User: How can a nanobody grip a site that mixes greasy helical surface with charged side chains and exposed backbone? The target is an IclR helix-turn-helix domain-containing protein from Bradyrhizobium.

Target sequence: MPQQPPKLYYIARLWIELSQQLERTMIPSTRARPSARSGLVQVGTAVFIGTVEDRPMTATNVADYIGIPRSTVIRHLRTLRRDGRVQEIGGALYRTSSRQLERMLRQDHRTAVKLVRSTSERLSRS

Starting nanobody: QVQLQESGGGLVQAGGSLRLSCAASGRTFMIQKMAWFRQTPGKEREFVAAINLFIGTTLYADSVKGRLTISRGNAKNTVSLQMNVLKPDDTAVYYCAARLLGDDAKYDYWGQGTQVTVSS

Backbone model:
């Protein structure tokens, strides 16, 4: 009987494929180098979470949350601000811009939802 | 770009109950928070309760904790305020308010209000 793939295999596939979906959502049409895109997605996603939760974040809050250096977070925040993805508000706090929020929330994110749902089903059988 | 309409106000005896409703229309997918405020003549509007529509967290003024409950309504884009054990001090015009994602902390959208009168 063929051996079932380990659970880590399904989780690893989800992480890669979901990260690609998040890149399209968080930093559409970025000019950033490929090596910088993962960090931009992480910072953009952290800021979005804080915005939805009504807890806007400082660069330090983001750095602590996602586990990358504060100086790197600041560089990514500059890029995201320049690209209209985040905005700074008083007290050096950051939130996802209204324009970016509207664009992201008009989408149904069907591909990402399907990835998560199918992964959950496969983990239940393994 | 958001319109709010309250309903459910009226006259009730002390100790009684009412359920207020607020229906939102327009750019409702952008609404982060909906809240109830109340106002008596000659006073500033007083915060009553709020709900974050994305994550479901709620916040209440101390004066109403345990007696008033904000929740999502049965209809789409509706919130409710269940008001129990009403006191004459709860008499006020109740306003529904909304704040969009990405806006400043203040509520920018308001309904016309609904009167609640609690008699002794």
């Amino acid at each position: 009987m063929p051996q079932q793939p380990p659970k880590l295999y399904y989780i690893a596939r989800l992480w890669i494929e979901l990260s690609q979906q998040l890149e399209r959502t968080m930093i559409p049409s970025t000019r950033a180098r490929p090596s910088a895109r993962s960090g931009l997605v992480q910072v953009g996603t952290a800021v979005f979470i804080g915005t939805v939760e009504d807890r806007p974040m400082t660069a330090t809050n983001v750095a602590d949350y996602i586990g990358i250096p504060r100086s790197t977070v600041i560089r990514h925040l500059r890029t995201l601000r320049r690209d209209g993805r985040v905005q700074e508000i008083g007290g050096a706090l950051y939130r996802t811009s209204s324009r970016q929020l509207e664009r992201m929330l008009r989408q149904d994110h069907r591909t990402a939802v399907k990835l998560v749902r199918s992964t959950s089903e496969r983990l239940s059988r393994s | 770009q958001v319109q709010l309409q309250e309903s459910g106000g009226g006259l009730v005896q002390a100790g009684g109950s009412l359920r207020l409703s607020c229906a939102a229309s327009g750019r409702t997918f952008m609404i982060q928070k909906m809240a109830w405020f109340r106002q008596t003549p000659g006073k500033e509007r007083e915060f009553v309760a709020a709900i974050n529509l994305f994550i479901g967290t709620t916040l209440y003024a101390d004066s109403v904790k345990g007696r008033l409950t904000i929740s999502r309504g049965n209809a789409k884009n509706t919130v409710s305020l269940q008001m129990n054990v009403l006191k004459p001090d709860d008499t006020a015009v109740y306003y529904c308010a909304a704040r969009l994602l990405g806006d400043d902390a203040k509520y920018d959208y308001w309904g016309q209000g609904t009167q609640v009168t609690v008699s002794s």

Model: It has to cover the hydrocarbon while giving polar groups partners to replace water. All structures and binding outcomes here are computed predictions, not measurements. Numbering runs sequentially along each chain, without an antibody scheme. Each step is compared with the template, the best design so far.

User: The binder's Lys33, in CDR1, forms a salt bridge with target Asp54. Does Lys33Trp improve predicted binding?

Model: No, it is on a par, so the template stays. Tryptophan hydrogen-bonds to Asp54, which may offset the lost charge pair.

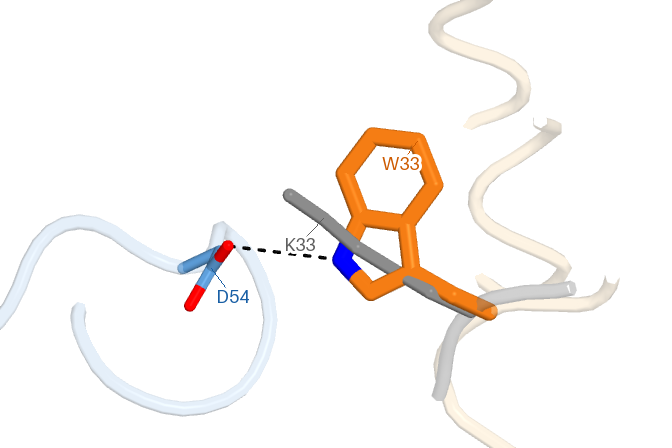
Lys33Trp beside target Asp54, with the old side chain gray, the new one orange and target residues blue. In every panel, a dashed line is a polar contact in that particular model; the text follows the consensus of the predictions, so the two can differ.

User: Binder Leu101, in CDR3, rests against the target's Thr51, Val52 and Leu101. I only have budget for improvements. Does Leu101Ala qualify?

Model: It doesn't; predicted binding is flat. Alanine only grazes target Ser98 and Leu101, so leucine's packing apparently adds little.

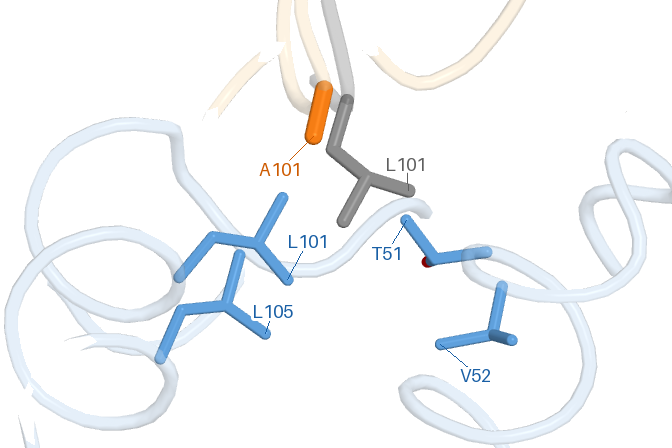
Leu101Ala with target Thr51, Val52, Leu101 and Leu105.

User: Binder Asp103, in CDR3, hydrogen-bonds through its backbone to target Arg95. Should I worry that Asp103Met wrecks binding?

Model: No, it seems to leave modelled binding alone, and the template stands. Methionine keeps that bond, which needs no particular side chain.

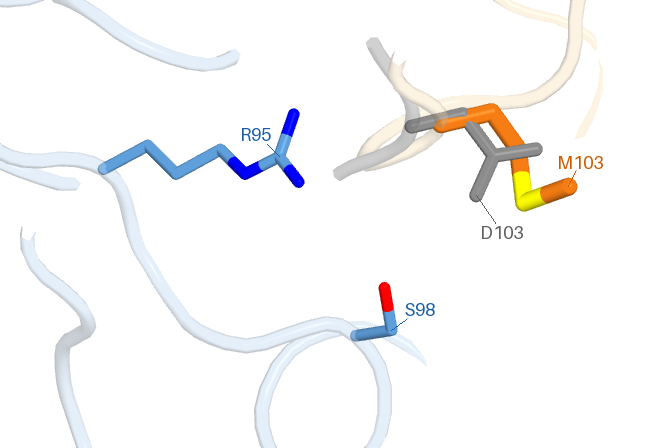
Asp103Met with target Arg95 and Ser98.

User: Binder Gln32 hydrogen-bonds to the backbone of target Thr51 and Val52, while Gly102's backbone bonds to target Arg95 and Ser98. Is Gln32Ser+Gly102Gln an improvement?

Model: No, predicted binding declines. Ser32 makes no stable contact, and Gln102 keeps only the Arg95 bond. Binder Asp103 trades its backbone bond for a salt bridge to Arg95 and bonds to target Gln87 and Ser98, while binder Asp104 loses its Arg95 bridge. Serine may be too short, but either mutation could be responsible.

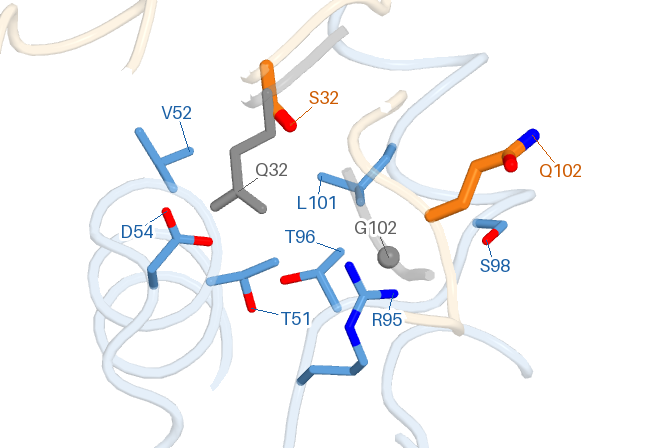
Gln32Ser+Gly102Gln with target Thr51, Val52, Arg95 and Ser98.

User: Back at binder Leu101, against target Thr51, Val52 and Leu101, does Leu101Ile earn a place in my budget?

Model: It does; predicted binding goes up, and this becomes the template. Isoleucine keeps those contacts and adds target Leu105. Since alanine costs nothing, shape probably matters more than bulk, with the earlier branch fitting this hydrophobic patch better.

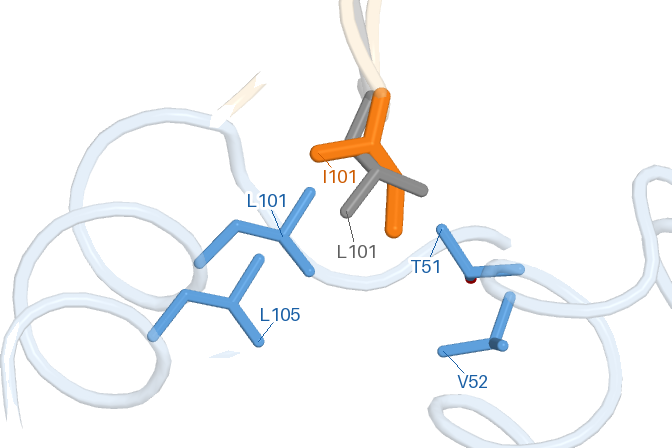
Leu101Ile with target Thr51, Val52, Leu101 and Leu105.

User: In this template, binder Gly102's backbone bonds to target Arg95. Is Gly102Ala cause for worry?

Model: No, predicted binding holds level, and glycine stays. Alanine keeps the bond, so a methyl group evidently fits. Binder Asp103 gains a bond to target Gln87, while it and Asp104 lose their Arg95 links.

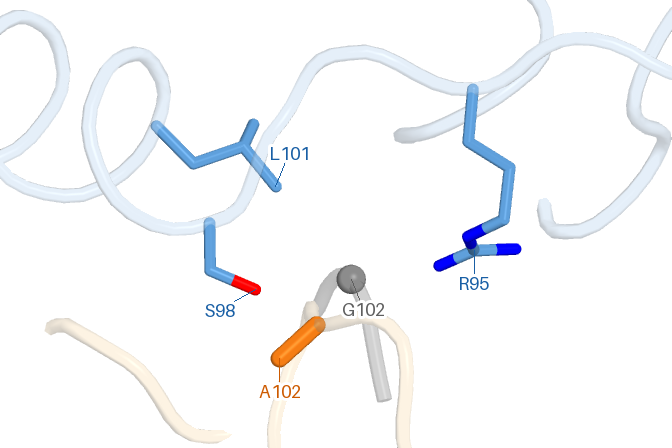
Gly102Ala with target Arg95, Ser98 and Leu101.

User: Binder Asn52, in CDR2, bonds to target Val52's backbone, and Ile101 covers the hydrophobic patch. Does Asn52Gly+Ile101Phe improve binding?

Model: No, predicted binding falls sharply. Phenylalanine touches the same residues, but glycine has no lasting contact. Binder Gln32 also loses its Val52 bond, and Asp104 its Arg95 bridge. A missing amide, a crowding ring or both could explain it.

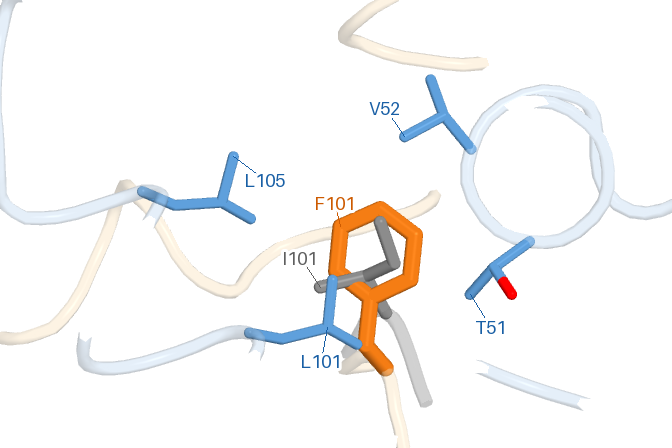
Ile101Phe with target Thr51, Val52, Leu101 and Leu105.

User: Binder Lys33 still pairs with target Asp54, and Asp103's backbone with target Arg95. Does Lys33Trp+Asp103Arg qualify for my budget?

Model: It qualifies; predicted binding rises, and both mutations enter the template. Trp33 hydrogen-bonds to Asp54 and lies against it, while Arg103 keeps the backbone bond. Tryptophan alone was neutral on the earlier template and arginine has no separate test, so the source of the gain is unclear.

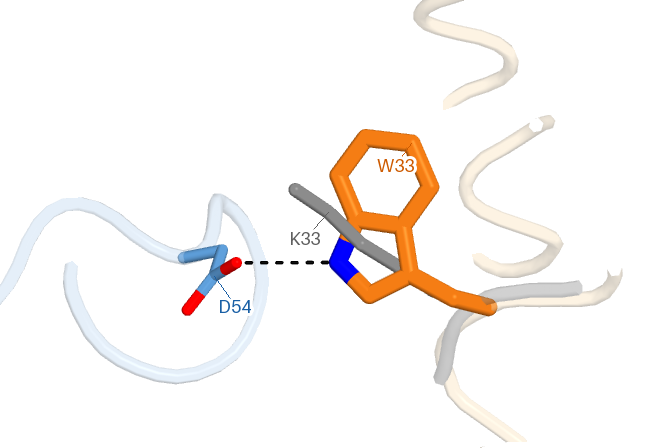
Lys33Trp with target Asp54.

User: Binder Gly102's backbone now bonds to target Arg95 and Ser98. Might Gly102Asp wreck binding?

Model: No, it is predicted to enhance it, giving a new template. Aspartate hydrogen-bonds to Ser98 and nestles against it, though the backbone bonds from binder positions 102 and 103 to Arg95 disappear. A short polar side chain seems to suit this helical serine.

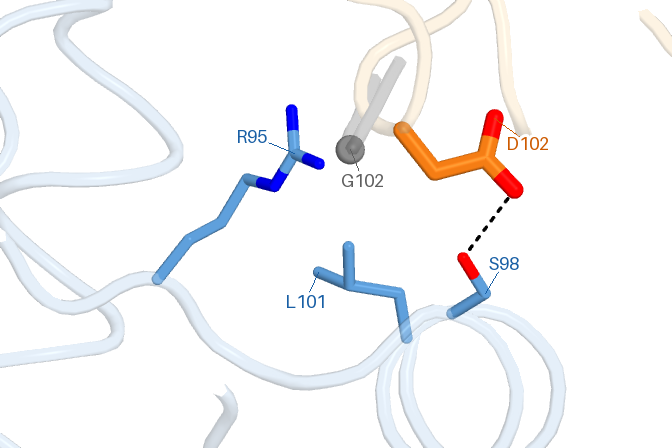
Gly102Asp with target Arg95, Ser98 and Leu101.

User: Binder Trp33 holds target Asp54, and Asp102 holds target Ser98. Does Trp33Asn+Asp102Glu bind better?

Model: No, it is predicted to bind far worse. Asn33 hardly reaches Asp54, and binder Glu102 touches Ser98 without hydrogen-bonding, although Ile101's backbone gains a bond to target Arg95. One side chain may be too short and the other too long; their effects can't be separated.

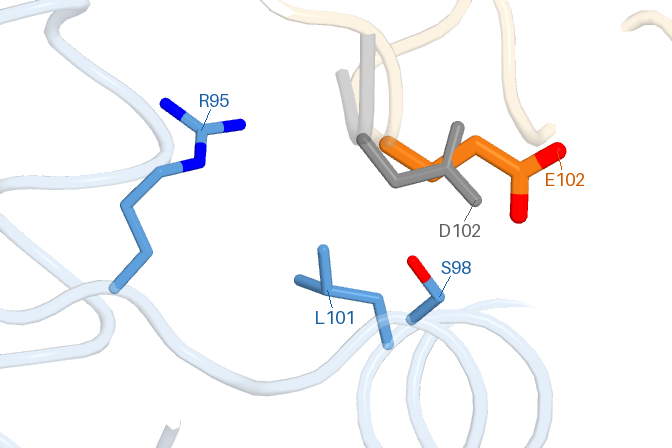
Asp102Glu with target Arg95, Ser98 and Leu101.

User: Binder Gln32 bonds to the backbone of target Thr51 and Val52 and also touches Asp54. Is Gln32Asn worth my budget?

Model: It isn't; predicted binding drops steeply. Asparagine holds no stable contact, binder Trp33 stops packing against Asp54, and binder Asn52 loses its Val52 bond. The same amide, one carbon shorter, apparently cannot reach the backbone, and its neighbors loosen too.

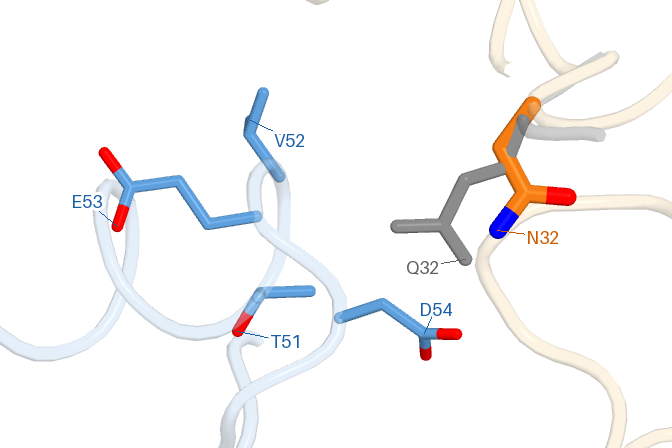
Gln32Asn with target Thr51, Val52, Glu53 and Asp54.

User: Binder Asp102 bonds to target Ser98, and Asp104 bridges to target Arg95. Should Asp102Asn+Asp104Glu worry me?

Model: Yes, binding is predicted to worsen. Asn102 keeps the Ser98 contacts and Ile101's backbone gains an Arg95 bond, but Glu104 leaves Arg95 for target Ile89. The lost bridge or the lost charge at 102 may matter, though Gly102Ala shed that bridge harmlessly.

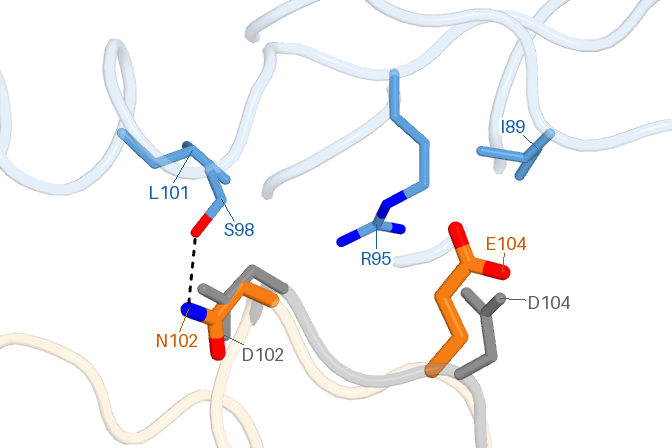
Asp102Asn+Asp104Glu with target Ile89, Arg95, Ser98 and Leu101.

User: Binder Met30, in CDR1, lies against target Leu101 and Glu102, while Gln32 holds the Thr51 and Val52 backbone. Does Met30Val+Gln32Thr improve on the template?

Model: No, predicted binding is far poorer. The complex has no reliable modelled arrangement, so new contacts can't be described. Shortening Gln32 fits the earlier losses, but valine may contribute.

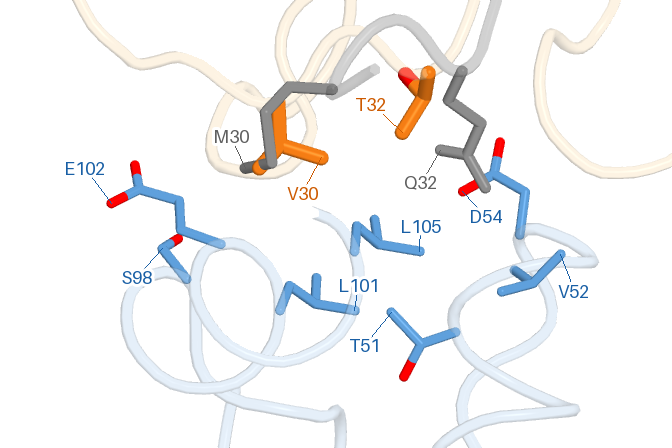
Met30Val+Gln32Thr with target Thr51, Val52, Leu101 and Glu102.

User: Binder Arg27, in CDR1, forms a salt bridge with target Glu102. Does Arg27Lys make the budget?

Model: It doesn't; predicted binding is unchanged. Lysine keeps the bridge and leans on Glu102, suggesting that either positive side chain serves.

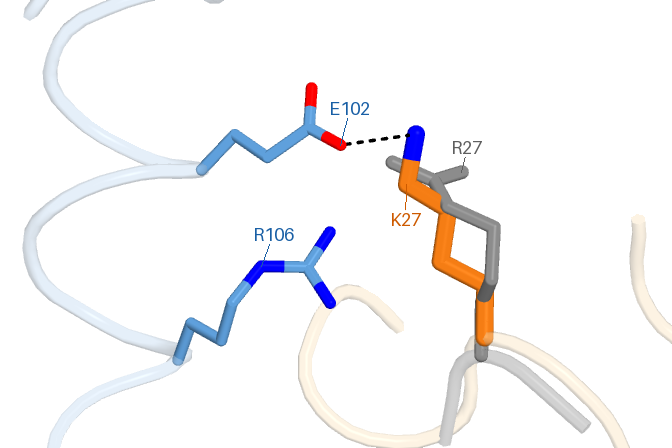
Arg27Lys with target Glu102 and Arg106.

User: Binder Phe54, in CDR2, covers target Val52 and Leu105. Could Phe54Met ruin binding?

Model: No, predicted binding stays about level, and phenylalanine remains. Methionine touches only Val52, so an aromatic ring appears optional.

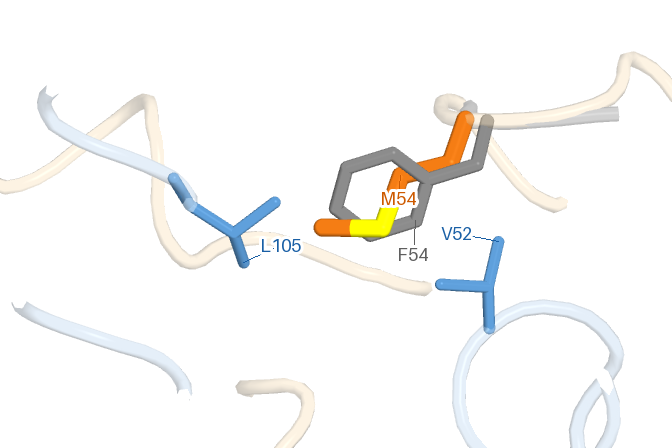
Phe54Met with target Val52 and Leu105.

User: With binder Phe54 still on target Val52 and Leu105, does Phe54Tyr improve binding?

Model: No, the prediction is comparable. Tyrosine also keeps only Val52, again suggesting that this position's Leu105 contact adds little.

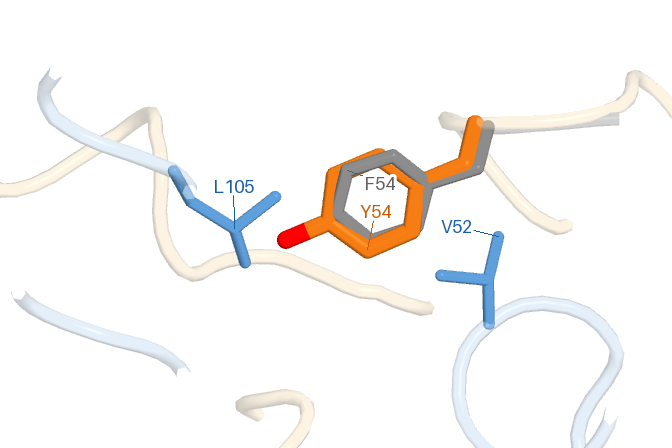
Phe54Tyr with target Val52 and Leu105.

User: Which design is best overall?

Model: The one carrying Lys33Trp+Leu101Ile+Gly102Asp+Asp103Arg. It is predicted to bind far better than the start, with a confidently modelled interface.

Final nanobody: QVQLQESGGGLVQAGGSLRLSCAASGRTFMIQWMAWFRQTPGKEREFVAAINLFIGTTLYADSVKGRLTISRGNAKNTVSLQMNVLKPDDTAVYYCAARLIDRDAKYDYWGQGTQVTVSS

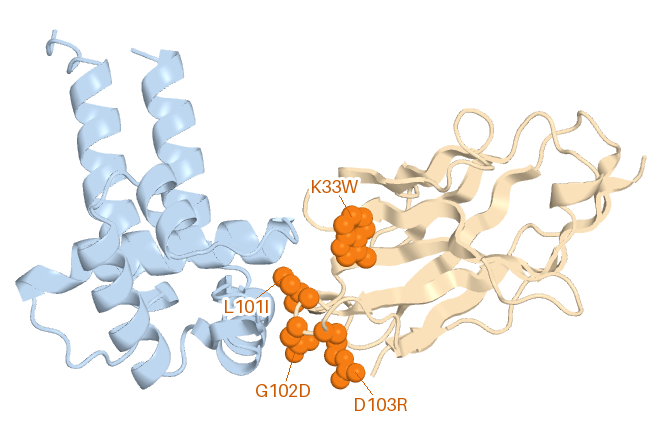
The whole final complex, with the target pale blue, the binder pale orange and side chains that differ from the start as orange spheres.

User: What does this target want from a binder?

Model: The predictions favor amides that reach its exposed backbone: binder Gln32 for target Thr51 and Val52, probably supported by binder Asn52. They favor isoleucine at binder 101 for the patch of target Thr51, Val52, Leu101 and Leu105, and aspartate at binder 102 for target Ser98.

Around that core, the best design meets target Asp54 with Trp33 and Arg99, target Arg95 with Asp104, and target Glu102 with a positive charge at 27. Binder Phe29, Met30 and Ile55 add packing, though none is tested alone. Binder 54 accepts several large, mostly nonpolar side chains, and Arg103 is retained without a clear contact to explain it.

Above all, the predictions argue against shortening Gln32. Removing Asn52, placing phenylalanine at 101, shrinking Trp33, lengthening either Asp102 or Asp104 and neutralizing Asp102 also look risky, although each appears only in a paired mutation.